Target, the mitochondrial 10 kDa heat shock protein: MATKLKSAKSIVPLLDRILVQRIKADTKTASGIFLPEKSVEKLSEGRVISVGKGGYNKEGKLAQPSVAVGDRVLLPAYGGSNIKVGEEEYSLYRDHELLAIIKE

Starting nanobody, numbered sequentially along its chain: QVQLVESGGGLVQAGGSLRLSCAASGFTISDSNVWWYRQAPGKEREWVAAIFSDEDETWYADSVKGRFTISRDNAKNTVYLQMNSLKPEDTAVYYCNVDYKDGSGGLRTYWGQGTQVTVSA

A model of the two together, with the target as the first chain:
Amino acid sequence: MATKLKSAKSIVPLLDRILVQRIKADTKTASGIFLPEKSVEKLSEGRVISVGKGGYNKEGKLAQPSVAVGDRVLLPAYGGSNIKVGEEEYSLYRDHELLAIIKE
Amino acid sequence: QVQLVESGGGLVQAGGSLRLSCAASGFTISDSNVWWYRQAPGKEREWVAAIFSDEDETWYADSVKGRFTISRDNAKNTVYLQMNSLKPEDTAVYYCNVDYKDGSGGLRTYWGQGTQVTVSA
């Protein structure tokens, strides 16, 4: 019987990789107008679950990731590597692929 | 309707203990990832601890490891943060936050109102 991943702790991001879980963006503006999906590439949001120790720069020094555990982040329309853990889906991104921290 | 209510904050001397509660209604807390954050005056909000729906897995910020314990009581639909060996640096408003399943196939987030913790020297 193959071992099934049961916990996000089983995934330890290497280097500057960031483990995120997607969360829903607000589909309404403050005025109640829906943003049309078909006319613009849809960007997703995520919650940072864990972060790698960071990447090494050209001088060989460890550069810390740009995000911290618990941050809400804006994700690109494409990219990331999806991983299923139990019934939940997570994604791994490189630090530079994340677009913004969303202050809550 | 979804609600989160924090309680248990107060004034305590350094070295003391407090237990914070985050009581949920309108969703099942055992199916959710629950996060504790804190925000001290003049500082950005920072993550403190989390308990995930996956096997009740717990995570802690380095600044609180060994002093704080997060736990969940599913019968009361409540998450607790036990804070021991408190330091003046732990003074902040503490917030619980949840990423919960809303029945539409995704996770939504909700923030509690916060509870004040003050640790005197």

The site spans the target's Lys6 to Lys9, its Gln21 to Ala25 segment, strand residues including Arg47, Ile49, Arg72, Glu88 and Tyr90, and the C-terminal tail. The nanobody meets it with all three CDRs and part of its framework. All structures and binding outcomes here are computed predictions, with no assay behind them. Each variant is built on, and compared with, the best design so far, called the incumbent.

## Variant 1

Phe52Leu, in CDR2, strengthens the modelled interaction. The phenylalanine rests against target Ala8 and Ile49, whereas leucine only grazes them and Tyr90. Binder Glu57 gains packing on target Ala8, so the smaller side chain may let the loop settle better. This variant becomes the incumbent.

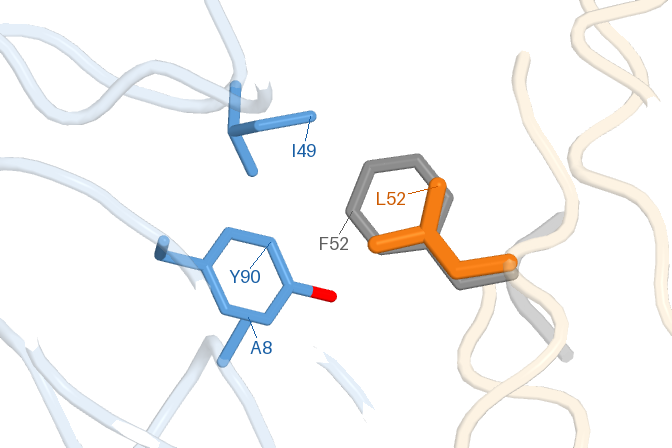
Phe52Leu, with the old side chain in gray, the new one in orange, and target Ala8, Ile49 and Tyr90 in blue. Here and below, any dashes link polar atoms that lie close in one sampled model; the text goes by what most predictions agree on, which may be fewer bonds.

## Variant 2

With Gly106Asn, in CDR3, the modelled interaction gets weaker. Asparagine packs against target Lys24, which glycine hardly reaches, but that lysine loses its salt bridge to binder Asp102 and its hydrogen bond to Ser104. Neutral packing seems a poor exchange for these bonds.

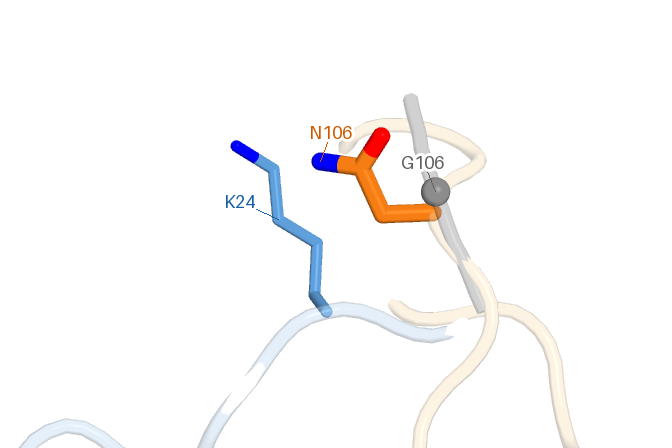
Gly106Asn beside target Lys24.

## Variant 3

Glu55Arg/Gly105Leu weakens the modelled interaction. In CDR2, arginine lies against target Lys6 as glutamate did, now pairing like charges. In CDR3, leucine adds contact with target Lys24. Binder Asp54 also loses its hydrogen bond to target Tyr90. Either edit could be responsible.

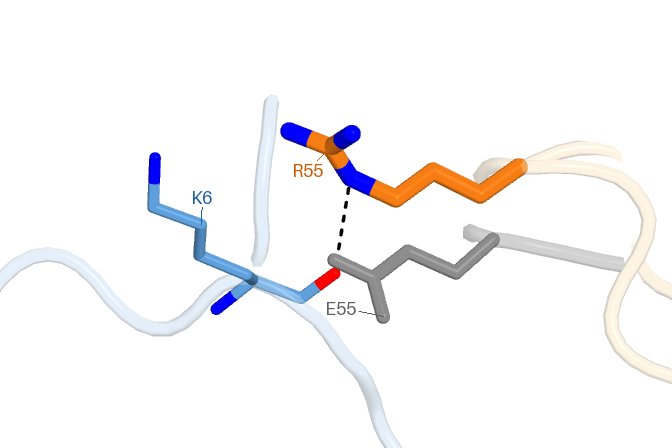
Glu55Arg beside target Lys6.

## Variant 4

Arg108Gly, in CDR3, gives a weaker modelled interaction. The arginine sits close to target Lys24, a like charge, but also packs against it, and glycine keeps almost none of that contact. The packing may outweigh the repulsion, or glycine may loosen the loop.

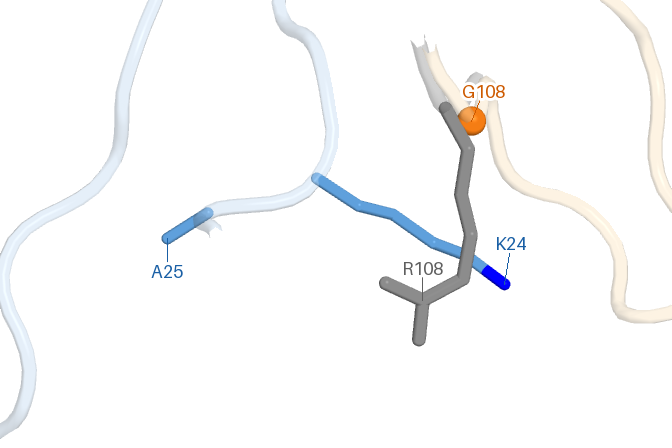
Arg108Gly near target Lys24 and Ala25.

## Variant 5

The modelled interaction gets stronger with Glu55Gly/Asp99Glu. Glycine gives up contact with target Lys6. In CDR3, glutamate preserves the salt bridge to target Arg47 and the packing on Ile23, and its longer chain also lies against the arginine. Binder Tyr37 gains a hydrogen bond to that arginine, while Thr109 loses one and packs on target Ile23. The extra reach plausibly helps, though neither edit is tested alone. Both are carried forward.

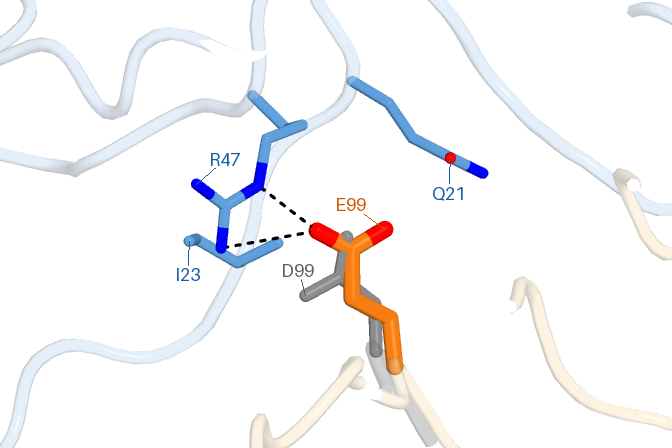
Asp99Glu with target Gln21, Ile23 and Arg47.

## Variant 6

Glu99Asp/Thr109His, both in CDR3, makes the modelled interaction much weaker. Aspartate keeps the salt bridge to target Arg47 but no longer packs on it or on Ile23. Histidine hydrogen-bonds to target Arg72, as threonine did, but packs there instead of on Ile23. Uncovering the hydrophobic Ile23 from two sides may explain the drop, which cannot be assigned to one edit.

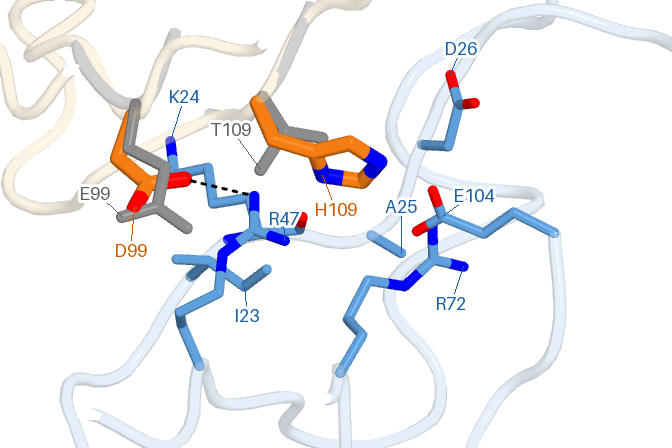
Glu99Asp/Thr109His near target Ile23, Arg47 and Arg72, with the old binder laid onto the new pose.

## Variant 7

Under Leu107Tyr, in CDR3, the modelled interaction weakens. Tyrosine retains the backbone hydrogen bond with target Lys24 and adds hydrogen bonds to Gln21 and Glu88, but drops leucine's packing on Ile23. Binder Asp54 and Thr109 also lose hydrogen bonds. Aliphatic contact appears to suit this spot better than an added hydroxyl.

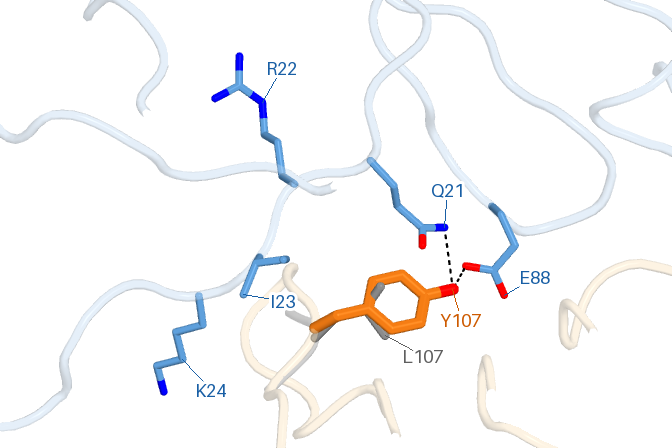
Leu107Tyr with target Gln21, Ile23, Lys24 and Glu88.

## Variant 8

Gly106Asp leaves the modelled interaction about the same. Like asparagine, aspartate packs on target Lys24 at the expense of the bonds from binder Asp102 and Ser104. It supplies its own salt bridge, however, which probably offsets the loss. The incumbent stays.

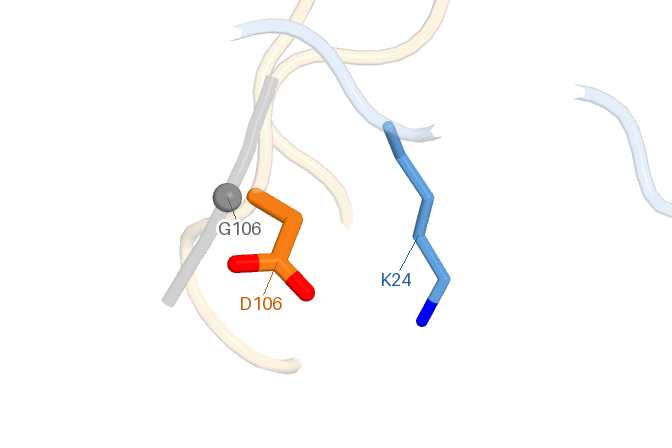
Gly106Asp beside target Lys24.

## Variant 9

Ser53Ala, in CDR2, makes little difference to the modelled interaction. Both residues only brush target Glu88, so the hydroxyl seems to contribute little in this design. Serine is retained.

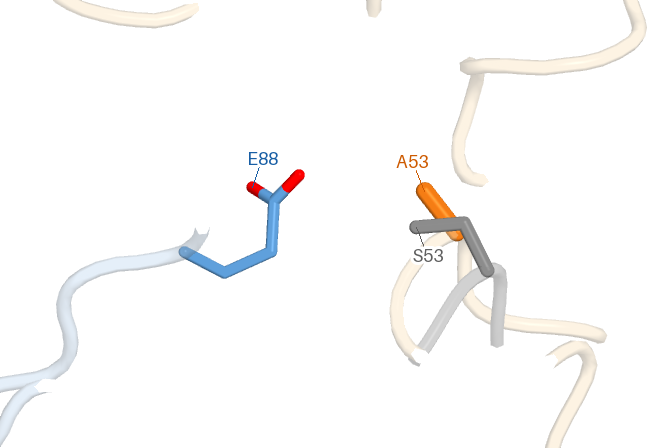
Ser53Ala beside target Glu88.

## Variant 10

A weaker modelled interaction follows Gly106Pro/Thr109Val. Proline packs along target Arg22, Ile23 and Lys24, and binder Leu107 gains a backbone hydrogen bond to target Arg22. However, binder Ser104 loses its bond to target Lys24, and valine, although still on Ile23, lacks threonine's hydroxyl for bonding to Arg72. The lost bonds may outweigh the gains, but the edits are not separated.

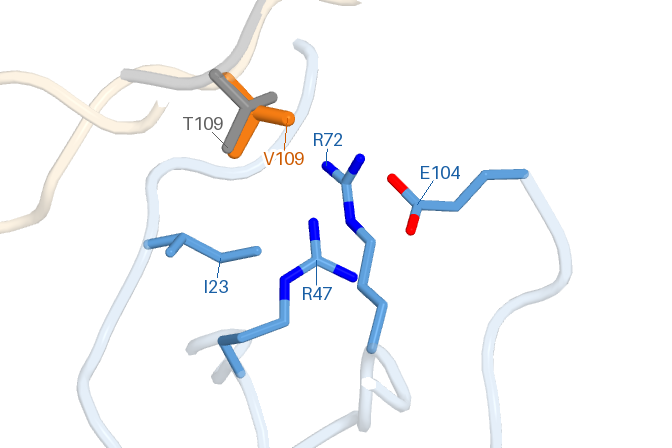
Thr109Val with target Ile23, Arg47, Arg72 and Glu104.

## Variant 11

Asp54Val, in CDR2, yields a stronger modelled interaction. Aspartate hydrogen-bonds to target Tyr90 and the Ala8 backbone, whereas valine packs on Val85 and Tyr90. Binder Glu57 now bonds to the target's Ala8 backbone and packs on that residue. A nonpolar side chain probably suits this patch, where a carboxylate must shed water and sits near target Glu88. This variant becomes the incumbent.

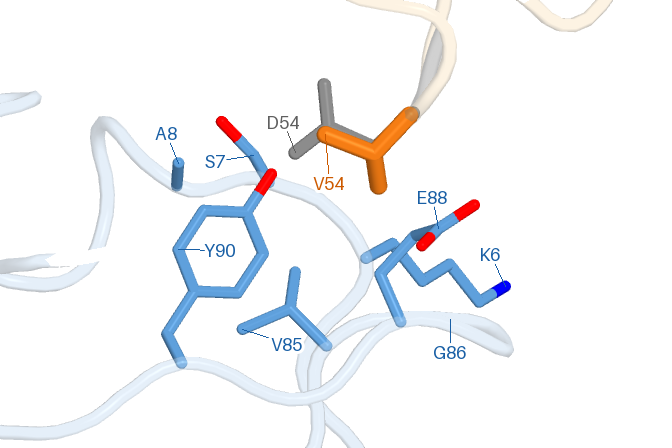
Asp54Val with target Ala8, Val85, Glu88 and Tyr90.

## Variant 12

With Gly55Val/Thr58Ser, both in CDR2, the modelled interaction gets far weaker. Val55 only skims target Lys6, Ser7 and Val85, and serine keeps threonine's backbone bond to Lys9. Their neighbours fare worse: binder Val54 leaves target Val85 for Glu88, and binder Ser53 and Glu57 lose hydrogen bonds to target Glu88 and the Lys9 backbone, respectively. Branching at position 55 may distort the turn, though the serine could also contribute.

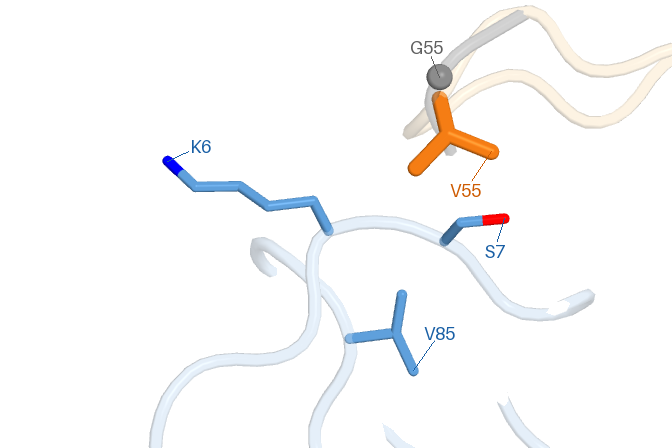
Gly55Val near target Lys6, Ser7 and Val85.

## Variant 13

Trp59Glu/Glu99Gln sharply weakens the modelled interaction, and no reliable pose emerges. In the incumbent, Trp59 of CDR2 covers target Ala8, Lys9 and Ser50, while Glu99 pairs with target Arg47. The edits remove a broad ring and a complementary charge together, so their shares are unknown.

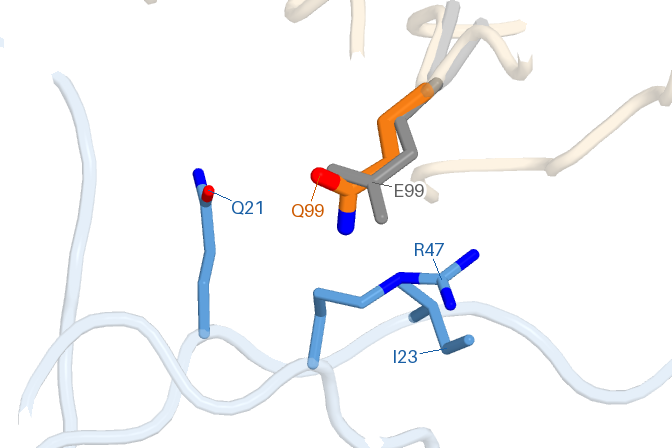
Glu99Gln with target Gln21, Ile23 and Arg47.

## Variant 14

The modelled interaction is weaker with Gly106Asn/Arg108His. Asparagine again packs on target Lys24 while the bonds from binder Asp102 and Ser104 disappear, and histidine scarcely reaches the lysine that arginine lay against. Gly106Asn is unfavorable alone, so the histidine's own effect is unclear.

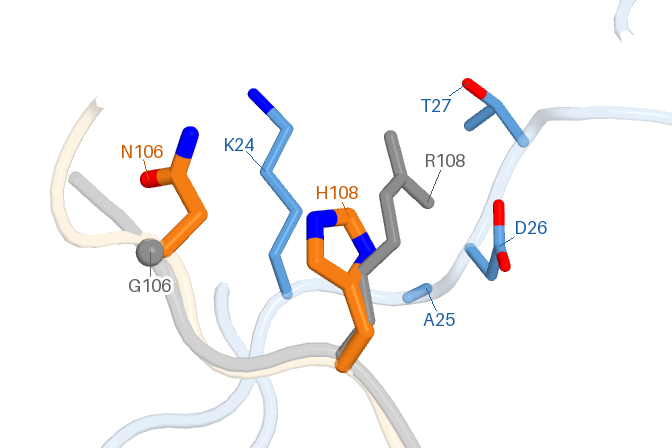
Gly106Asn/Arg108His near target Lys24, Ala25, Asp26 and Thr27.

## Variant 15

Glu99Leu weakens the modelled interaction. Leucine still packs on target Ile23 and Arg47 but cannot form the salt bridge, and binder Thr109 loses its contacts with target Ile23 and Arg72. Position 99 appears to need charge as well as packing.

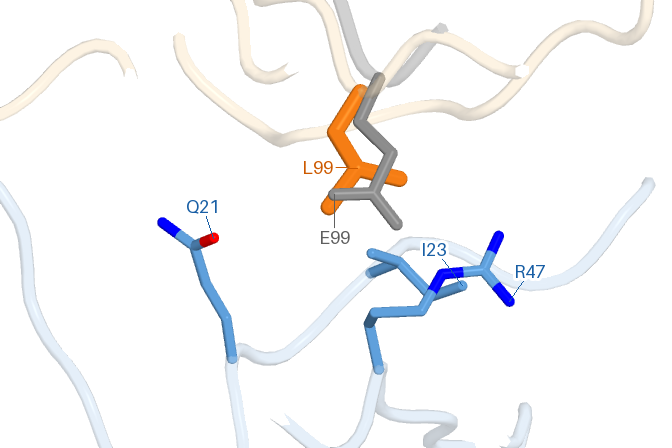
Glu99Leu with target Gln21, Ile23 and Arg47.

## Variant 16

Glu57Leu, in CDR2, leaves the modelled interaction much weaker, with no dependable placement of the binder. The glutamate packs on target Ser7 and Ala8 and hydrogen-bonds to Ser7 and the backbone of Ala8 and Lys9. Leucine's side chain cannot accept hydrogen bonds, so an anchor is probably lost.

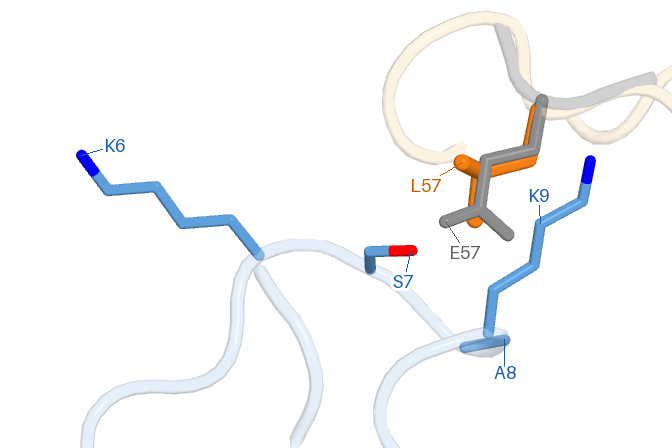
Glu57Leu near target Ser7, Ala8 and Lys9, with the variant laid onto the earlier design's pose.

## What the predictions favor

The best design is variant 11, carrying Phe52Leu/Asp54Val/Glu55Gly/Asp99Glu. Its modelled interaction is far stronger than the starting nanobody's, and its interface is predicted with confidence.

Final sequence: QVQLVESGGGLVQAGGSLRLSCAASGFTISDSNVWWYRQAPGKEREWVAAILSVGDETWYADSVKGRFTISRDNAKNTVYLQMNSLKPEDTAVYYCNVEYKDGSGGLRTYWGQGTQVTVSA

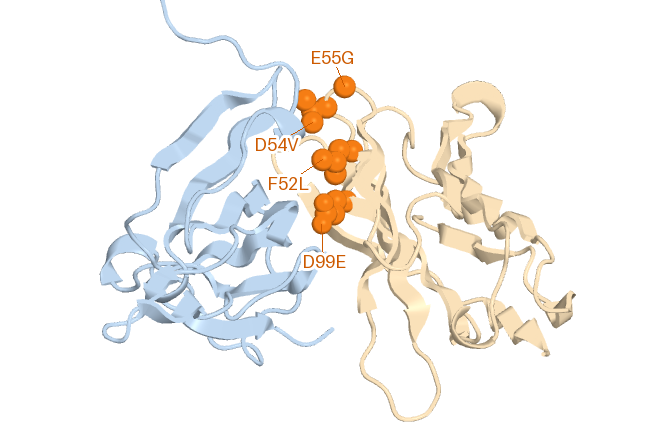
The final complex, with the target in pale blue, the binder in pale orange and the side chains that differ from the start as orange spheres.

In CDR2, the predictions favor leucine over phenylalanine at 52, a small hydrophobic residue at 54 against target Val85 and Tyr90, and glutamate at 57 to bond with target Ser7 to Lys9. Gly55 and Trp59 seem worth keeping, although both are changed only in paired edits.

In CDR3, they favor a long acidic side chain at 99 against target Arg47, with Leu107 and Thr109 helping it cover target Ile23. Target Lys24 is well served by binder Asp102, Ser104 and Arg108, with glycine or aspartate at 106. Binder Asn33, Trp35, Tyr37, Glu44, Trp47 and Trp111 also contact the target but are untested.

The changes to avoid, by these predictions, are removing the carboxylate at 57 or 99, stripping the side chain from 108, and adding contacts at the cost of the packing on target Ile23 or the bonds to target Lys24.